Designing a nanobody against mycoredoxin

The target was mycoredoxin from Actinomycetota: MTQSADAHGTCNDEGVNITENTNPPAGQVIMYSTTWCGYCNRLKTQLDRVGVSYTVVDIEDYDEAADWVQDMNGGNRTVPTLRFADGSALTNPSAIQVQARLAELAAL

The starting nanobody, numbered sequentially like the target, was: QVQLQESGGGLVQAGDSLRLSCAASGRIDNVVFMGWFRQAPGKEREFVAGIDLVLGRTHYADFVKGRFTISRDNVKNTVYLQMNSLKPEDTAVYYCAALEVTTVGPLLLIERYWGQGTQVTVSS

In silico complex, binder last:
Amino acid sequence: MTQSADAHGTCNDEGVNITENTNPPAGQVIMYSTTWCGYCNRLKTQLDRVGVSYTVVDIEDYDEAADWVQDMNGGNRTVPTLRFADGSALTNPSAIQVQARLAELAAL
Amino acid sequence: QVQLQESGGGLVQAGDSLRLSCAASGRIDNVVFMGWFRQAPGKEREFVAGIDLVLGRTHYADFVKGRFTISRDNVKNTVYLQMNSLKPEDTAVYYCAALEVTTVGPLLLIERYWGQGTQVTVSS
Repeated sequence: MTQSADAHGTCNDEGVNITENTNPPAGQVIMYSTTWCGYCNRLKTQLDRVGVSYTVVDIEDYDEAADWVQDMNGGNRTVPTLRFADGSALTNPSAIQVQARLAELAAL
Repeated sequence: QVQLQESGGGLVQAGDSLRLSCAASGRIDNVVFMGWFRQAPGKEREFVAGIDLVLGRTHYADFVKGRFTISRDNVKNTVYLQMNSLKPEDTAVYYCAALEVTTVGPLLLIERYWGQGTQVTVSS
């Protein structure tokens, strides 16, 4: 697994920081997930059908990602939680809510 | 096919208010964002204000500085721009915009539609 700023994966000392609090590029979404998340798997299927690009980050593998998710959810590590280019979050959203956020950000 | 009809423009004096309206019709089920842009002579069209029709977030350009308010009426599929404390530099053609999300194969498409524009002229 190669560390990069915007991909899910692992953190190491090679100058790519997946624990960096970096928002995704416009038009893309980070989905915070876990391996055995039924809601996450359902949302992945829905987003694939509607053409939304996303990167999955497993919060069981990354403490800082889990902390960010916890901060956005009132102290709970609720998944799926999606992160957008403006740093905003949507928790357990519908596919149309995700598309709308992407369109909103494209308009600005 | 989304059609946008603006209204409410006109000639006013500095300090006055106007309310612009934009009614959306046609294939509007997947219109998820509506807003206003403006274009003054010799300048690029610029964003003024917008509203996310799904979750209700609003956005304003920095130059608005609290003077304009965007709102919506979901029953009429209409968005409004209340423009207070108008200045001569607000003189422009104001265009309603709508963004529709669709999917073509594996791709999300965001399509933008424009109205014909409504002139706002603010004299000093």

Nothing here rests on measurement; all structures and effects were predicted.

Variant 1. The binder's histidine 59, in CDR2, was changed to leucine. It had hydrogen-bonded to the target's Glu104 and packed against Glu104 and Leu108. Checked in silico, the substitution looked like a large downgrade from the baseline, the starting design. No reliable complex emerged, perhaps because leucine cannot hydrogen-bond to a carboxylate.

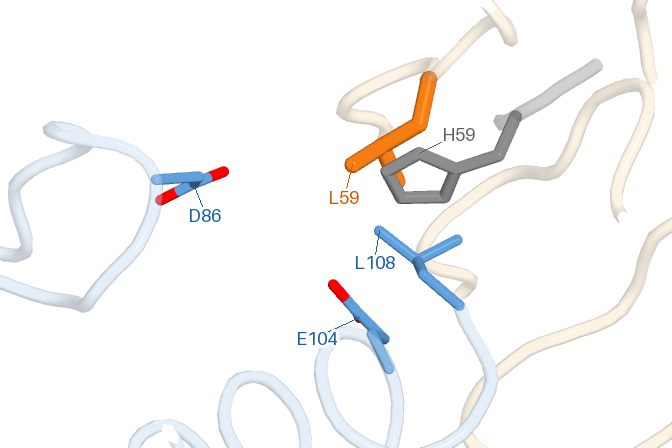
Histidine 59 to leucine, with the old side chain gray, the new one orange, and the target's Asp86, Glu104 and Leu108 blue. Only one of the repeated predictions is pictured each time, with dashes for its possible hydrogen bonds; the text counts only contacts that most of the models share.

Variant 2. CDR2's aspartate 52, close to the like-charged target residue Glu104, was changed to threonine. Once this was done, the predicted interaction was badly undermined. The nanobody could not be placed reliably. Removing the charge was evidently not enough, and a short, branched side chain may have fitted poorly.

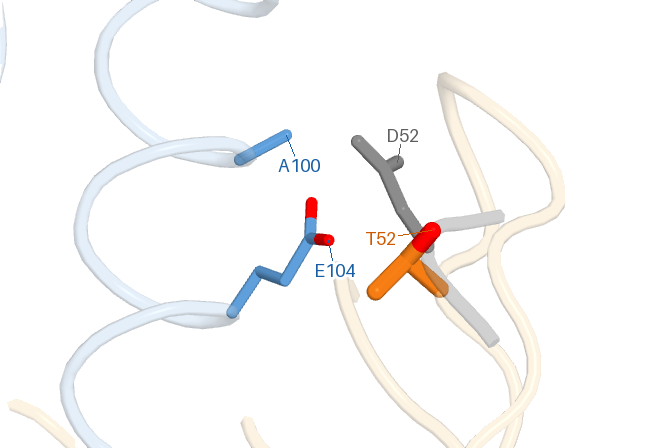
Aspartate 52 to threonine, with target Ala100 and Glu104.

Variant 3. CDR2's arginine 57 was changed to tyrosine. It had formed salt bridges with the target's Asp86 and Glu104, while lying against Glu104 and the like-charged Arg101. With tyrosine in place, predicted binding was far weaker than for the baseline. The model found no dependable arrangement, plausibly because a neutral ring could replace neither salt bridge.

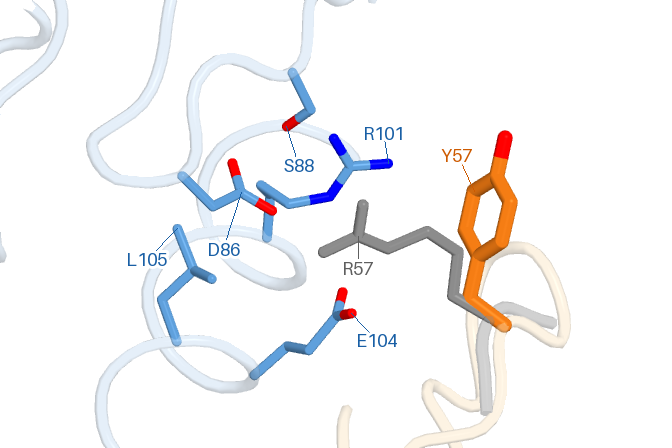
Arginine 57 to tyrosine, overlaid on the baseline pose, with target Asp86, Arg101 and Glu104.

Variant 4. CDR3's arginine 112, which only grazed the target's Ala106 and Ala107, was changed to phenylalanine. In silico, this looked like a severe step backward. The complex became uncertain, a result that such slight contacts did not explain.

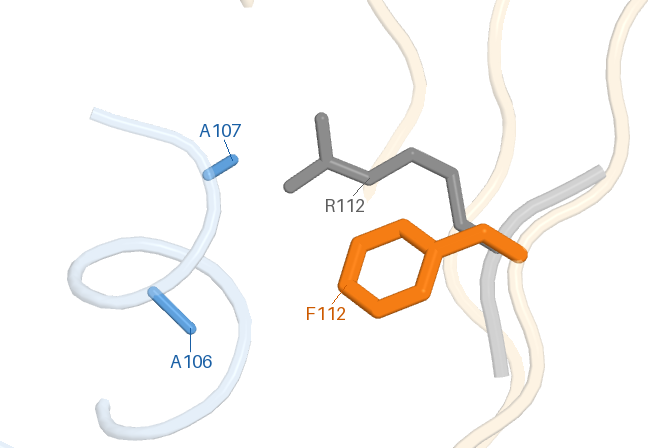
Arginine 112 to phenylalanine, overlaid on the baseline pose, with target Ala106 and Ala107.

Variant 5. CDR3's valine 101, which rested against the target's Gln99, was changed to tyrosine. Once the substitution was made, the modelled interaction was greatly weakened. No trustworthy pose remained; the ring may have been too bulky for this spot against the target's helix.

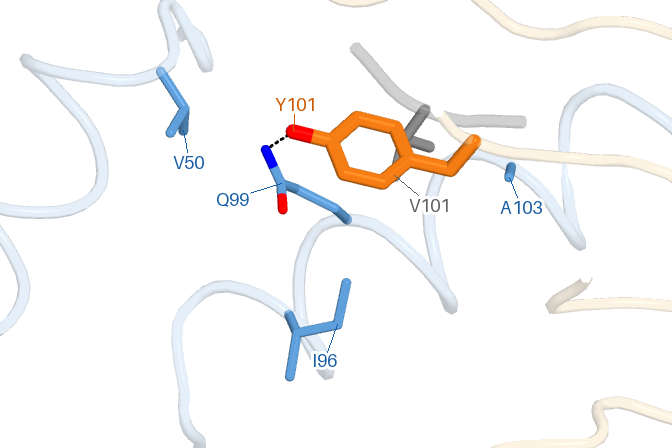
Valine 101 to tyrosine, with target Ile96, Gln99 and Ala103.

Variant 6. The binder's arginine 57, which bridged the target's Asp86 and Glu104, was changed to lysine. With lysine there, binding was predicted to fall far below the baseline. Although the charge was conserved, no reliable complex formed. Together with the tyrosine result, this suggested that reaching both carboxylates required arginine's long, broad guanidinium end.

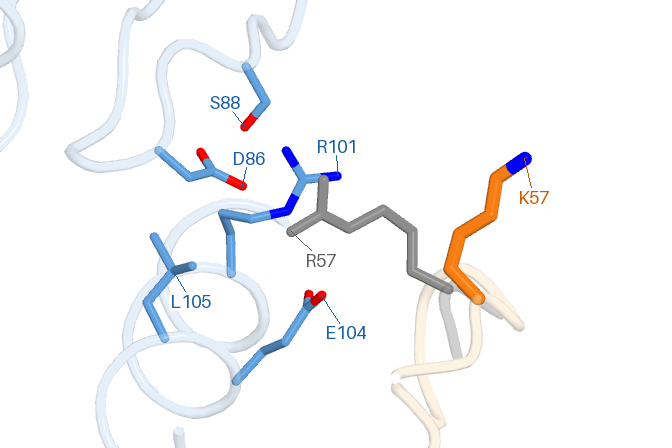
Arginine 57 to lysine, overlaid on the baseline pose, with target Asp86, Arg101 and Glu104.

Variant 7. CDR3's isoleucine 110, packed against the target's Ala103, was changed to tyrosine. The computational check indicated a large downgrade. The binder's placement became doubtful. Alanine lets a partner approach a helix closely, so there may have been little room for a ring.

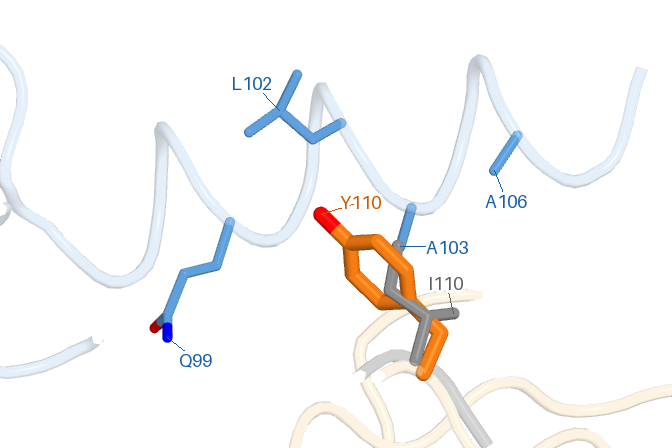
Isoleucine 110 to tyrosine, with target Leu102, Ala103 and Ala106.

Variant 8. The binder's arginine 112, at the fringe of the target's Ala106 and Ala107, was changed to asparagine. After this substitution, the predicted interaction deteriorated sharply, and again no credible pose emerged. Both an aromatic and a small polar residue had now fared poorly, hinting that arginine's reach or charge mattered.

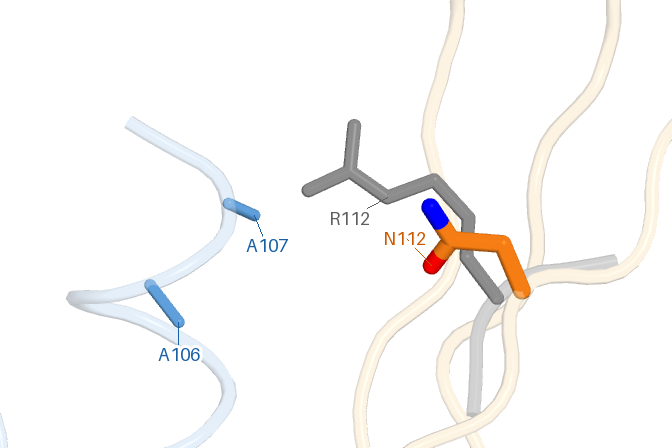
Arginine 112 to asparagine, overlaid on the baseline pose, with target Ala106 and Ala107.

Variant 9. CDR3's leucine 108 was changed to phenylalanine. It had packed against the target's Gly51 and Gln99 and shared a backbone hydrogen bond with Gly51. With phenylalanine in place, predicted binding was stronger, and this variant became the baseline. The hydrogen bond was absent from this model, but the ring kept both packing partners and added the target's Val52 and Leu102. It probably filled the hydrophobic space between loop and helix more completely.

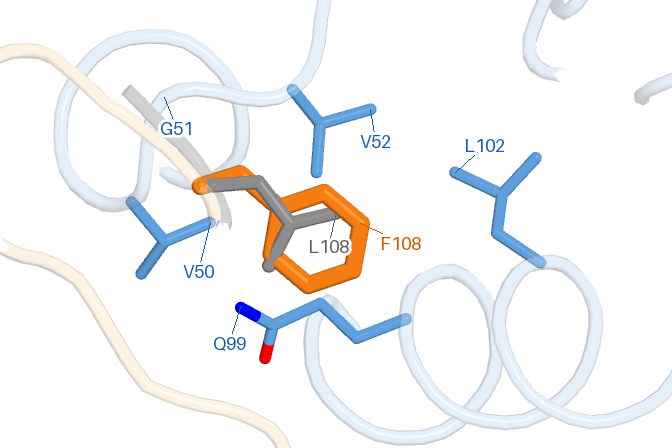
Leucine 108 to phenylalanine, with target Gly51, Val52, Gln99 and Leu102.

Variant 10. CDR3's proline 106, which just brushed the target's Gly51, was changed to glycine. Checked in silico, this looked like an upgrade, and it was carried forward alongside Phe108. Glycine made the same marginal contact, so contacts did not explain the gain. A more flexible backbone may have helped the loop settle.

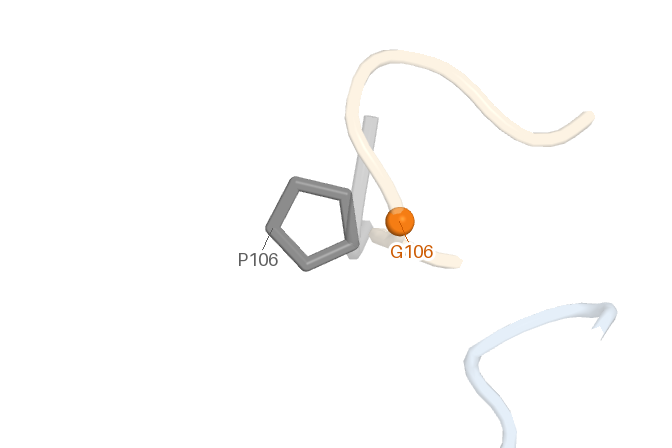
Proline 106 to glycine, with no target residue near enough to be drawn.

Variant 11. The binder's valine 101, in contact with the target's Gln99, was changed to methionine. Once this was done, the computed interaction was severely undermined. Methionine kept Gln99 and also reached the target's Ile96, so extra contact was no guarantee of improvement. Like tyrosine, it may have been too large.

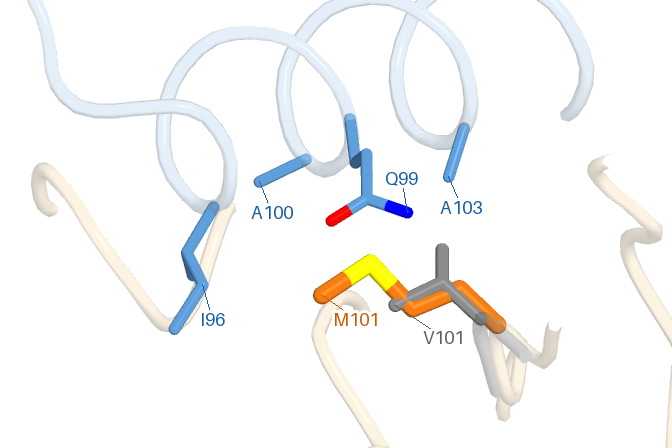
Valine 101 to methionine, with target Ile96 and Gln99.

Variant 12. CDR2's valine 54, which lay against the target's Gln97 and Ala100, was changed to histidine. With histidine present, binding was predicted to be weaker than for the baseline. The ring touched the target's Ile96 but lost both original partners, suggesting that a compact nonpolar group sat better on this part of the helix.

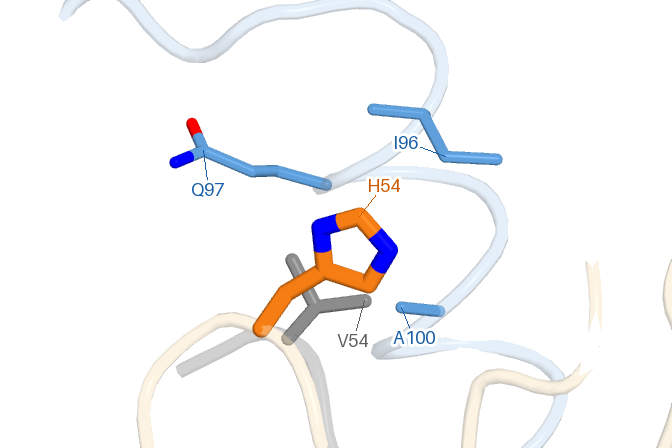
Valine 54 to histidine, with target Ile96, Gln97 and Ala100.

Variant 13. The binder's arginine 112, which in the current baseline hydrogen-bonded to the backbone of the target's Ala106, was changed to leucine. In silico, this appeared to be a major downgrade. Leucine packed against the target's Ala103, Ala106 and Ala107, but the nanobody adopted a different pose. Arginine may have steadied the orientation through a long polar reach that all three replacements lacked.

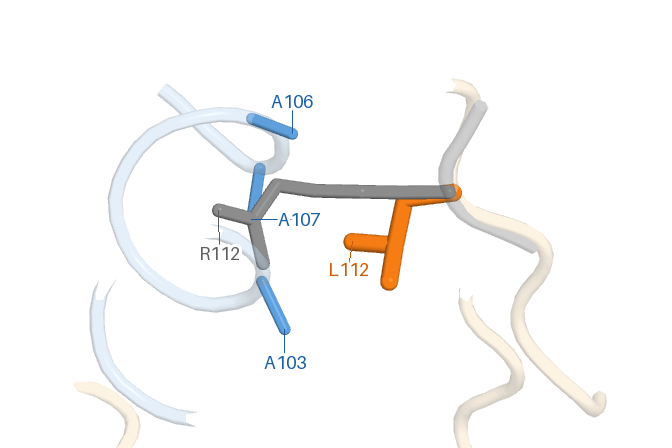
Arginine 112 to leucine, with the old binder overlaid on the new pose and target Ala103, Ala106 and Ala107.

Variant 14. Valine 101 to tyrosine was tried again, now in the binder carrying Gly106 and Phe108, where valine still touched the target's Gln99. Once it was introduced, the predicted interaction was much impaired. This time a pose was obtained, but tyrosine contacted only Gln99, adding bulk without a new partner. The position seemed to prefer a small side chain.

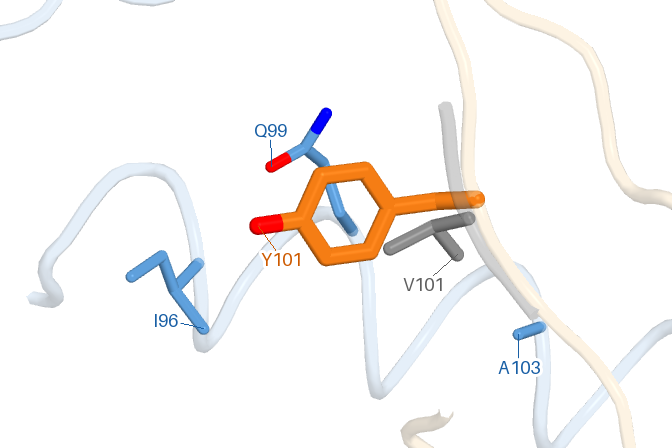
Valine 101 to tyrosine, with target Ile96, Gln99 and Ala103.

Variant 15. CDR3's leucine 99, nestled against the target's Ala103 and Ala107, was changed to arginine. With arginine in place, expected binding was far weaker than for the baseline. No convincing complex was found, probably because the alanines' methyl groups offered nothing to compensate for burying a charge.

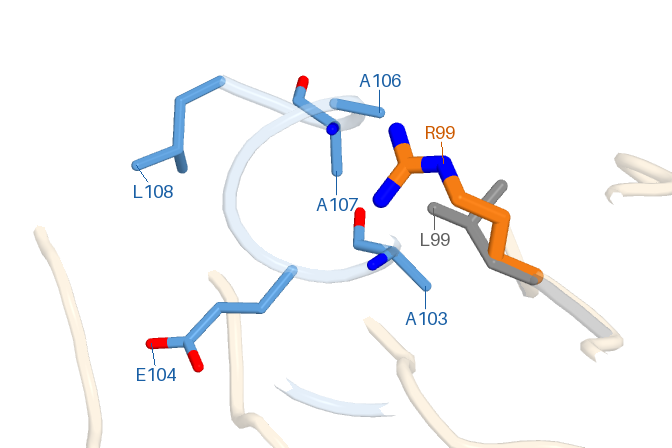
Leucine 99 to arginine, overlaid on the baseline pose, with target Ala103, Glu104 and Ala107.

Variant 16. The binder's aspartate 52, pressed against the target's similarly charged Glu104, was changed to asparagine. The computational check indicated an improvement, and this became the baseline. Asparagine still packed against Glu104 and hydrogen-bonded both to it and to the backbone of the target's Ala100. The binder's Leu55 also gained contact with the target's Arg101. Unlike threonine, the amide kept aspartate's shape, and it probably helped by replacing repulsion with hydrogen-bond donation.

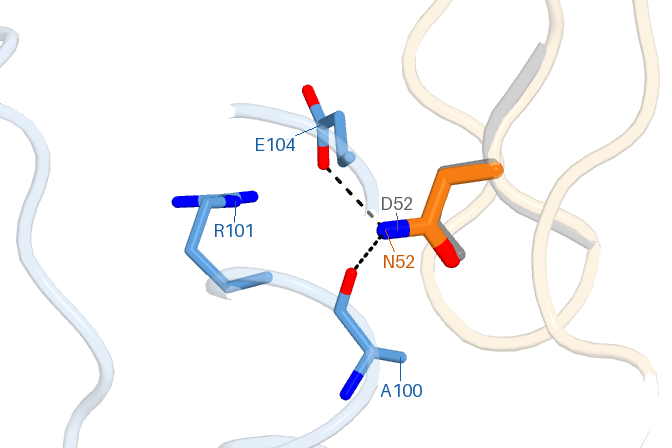
Aspartate 52 to asparagine, with target Ala100, Arg101 and Glu104.

Variant 17. CDR1's valine 32, which packed against the target's Ile96 and Ala100, was changed to isoleucine. Once this was done, the modelled interaction was weakened. Isoleucine retained both contacts and added the target's Ala103. The contacts did not account for the loss, though the extra carbon may have crowded a snug site.

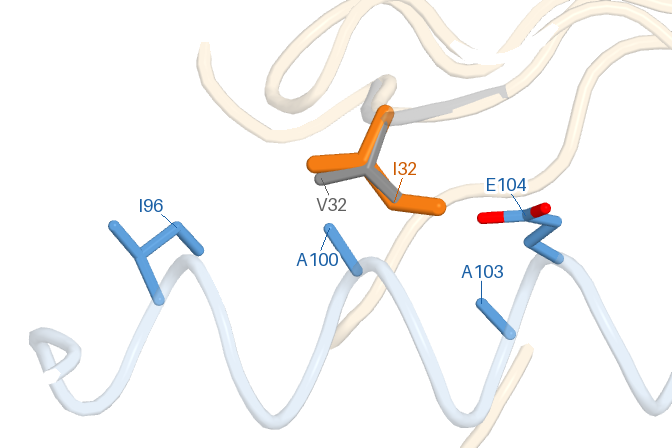
Valine 32 to isoleucine, with target Ile96, Ala100 and Ala103.

Variant 18. CDR3's leucine 107, which skimmed the target's Val50 and Gly51, was changed to glutamine. With glutamine there, predicted binding was about the same as for the baseline, which was retained. The contacts stayed marginal, so this side chain probably contributed little.

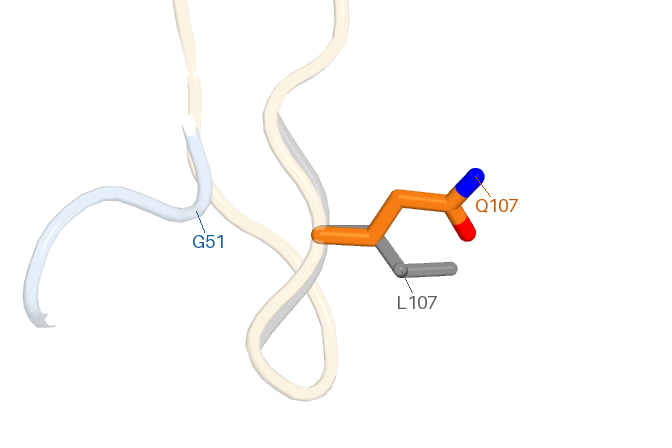
Leucine 107 to glutamine, with target Gly51.

Variant 19. CDR1's phenylalanine 33, lying against the target's Glu104 and Ala107, was changed to valine. Checked in silico, this looked like a wash, and phenylalanine was kept. Valine still touched Glu104 and exchanged Ala107 for the target's Ala103, so one small nonpolar contact apparently made up for another.

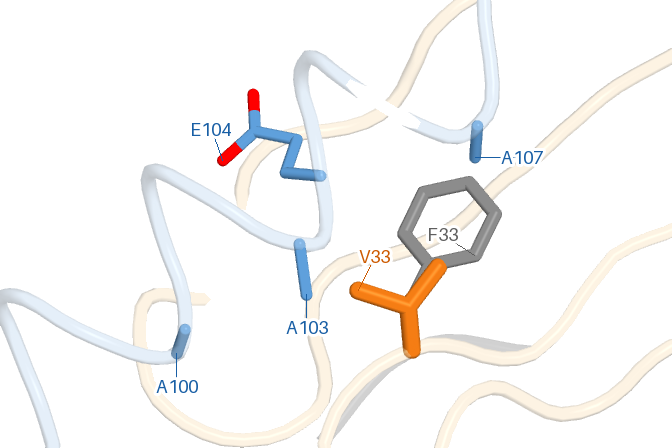
Phenylalanine 33 to valine, with target Ala103, Glu104 and Ala107.

The best design was variant 16, which combined leucine 108 to phenylalanine, proline 106 to glycine and aspartate 52 to asparagine. It was predicted to bind far better than the starting nanobody, with a confidently modelled interface that included the backbone hydrogen bond between its Phe108 and the target's Gly51.

Its sequence was: QVQLQESGGGLVQAGDSLRLSCAASGRIDNVVFMGWFRQAPGKEREFVAGINLVLGRTHYADFVKGRFTISRDNVKNTVYLQMNSLKPEDTAVYYCAALEVTTVGGLFLIERYWGQGTQVTVSS

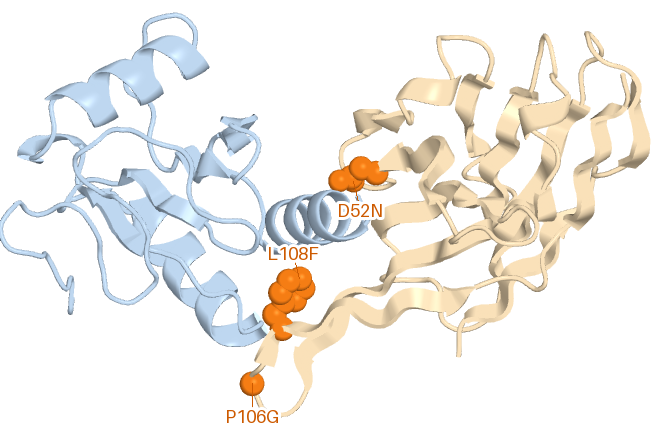
The final complex, with the target pale blue, the binder pale orange and the side chains that differ from the start shown as orange spheres.

Overall, the predictions favored a binder that covered the target's C-terminal helix and the neighboring loop at Gly51. The target's Glu104 was the polar center, best met by the binder's Asn52, His59 and Arg57, the last also bridging to the target's Asp86. Arginine was likewise preferred at binder position 112, near the helix end.

Along the helix, the models favored closely fitting aliphatic side chains: valine at binder positions 32, 54 and 101, leucine at 99 and isoleucine at 110. Added bulk paid off at binder position 108, where phenylalanine reached the target's Val52 and Leu102, and glycine was preferred to proline at nearby binder position 106. Binder positions 33 and 107 each tolerated the one alternative tried. The predictions argued against placing a negative charge beside the target's Glu104, removing its hydrogen-bond partners, burying a charge against the helix's alanines, or enlarging side chains that already fitted.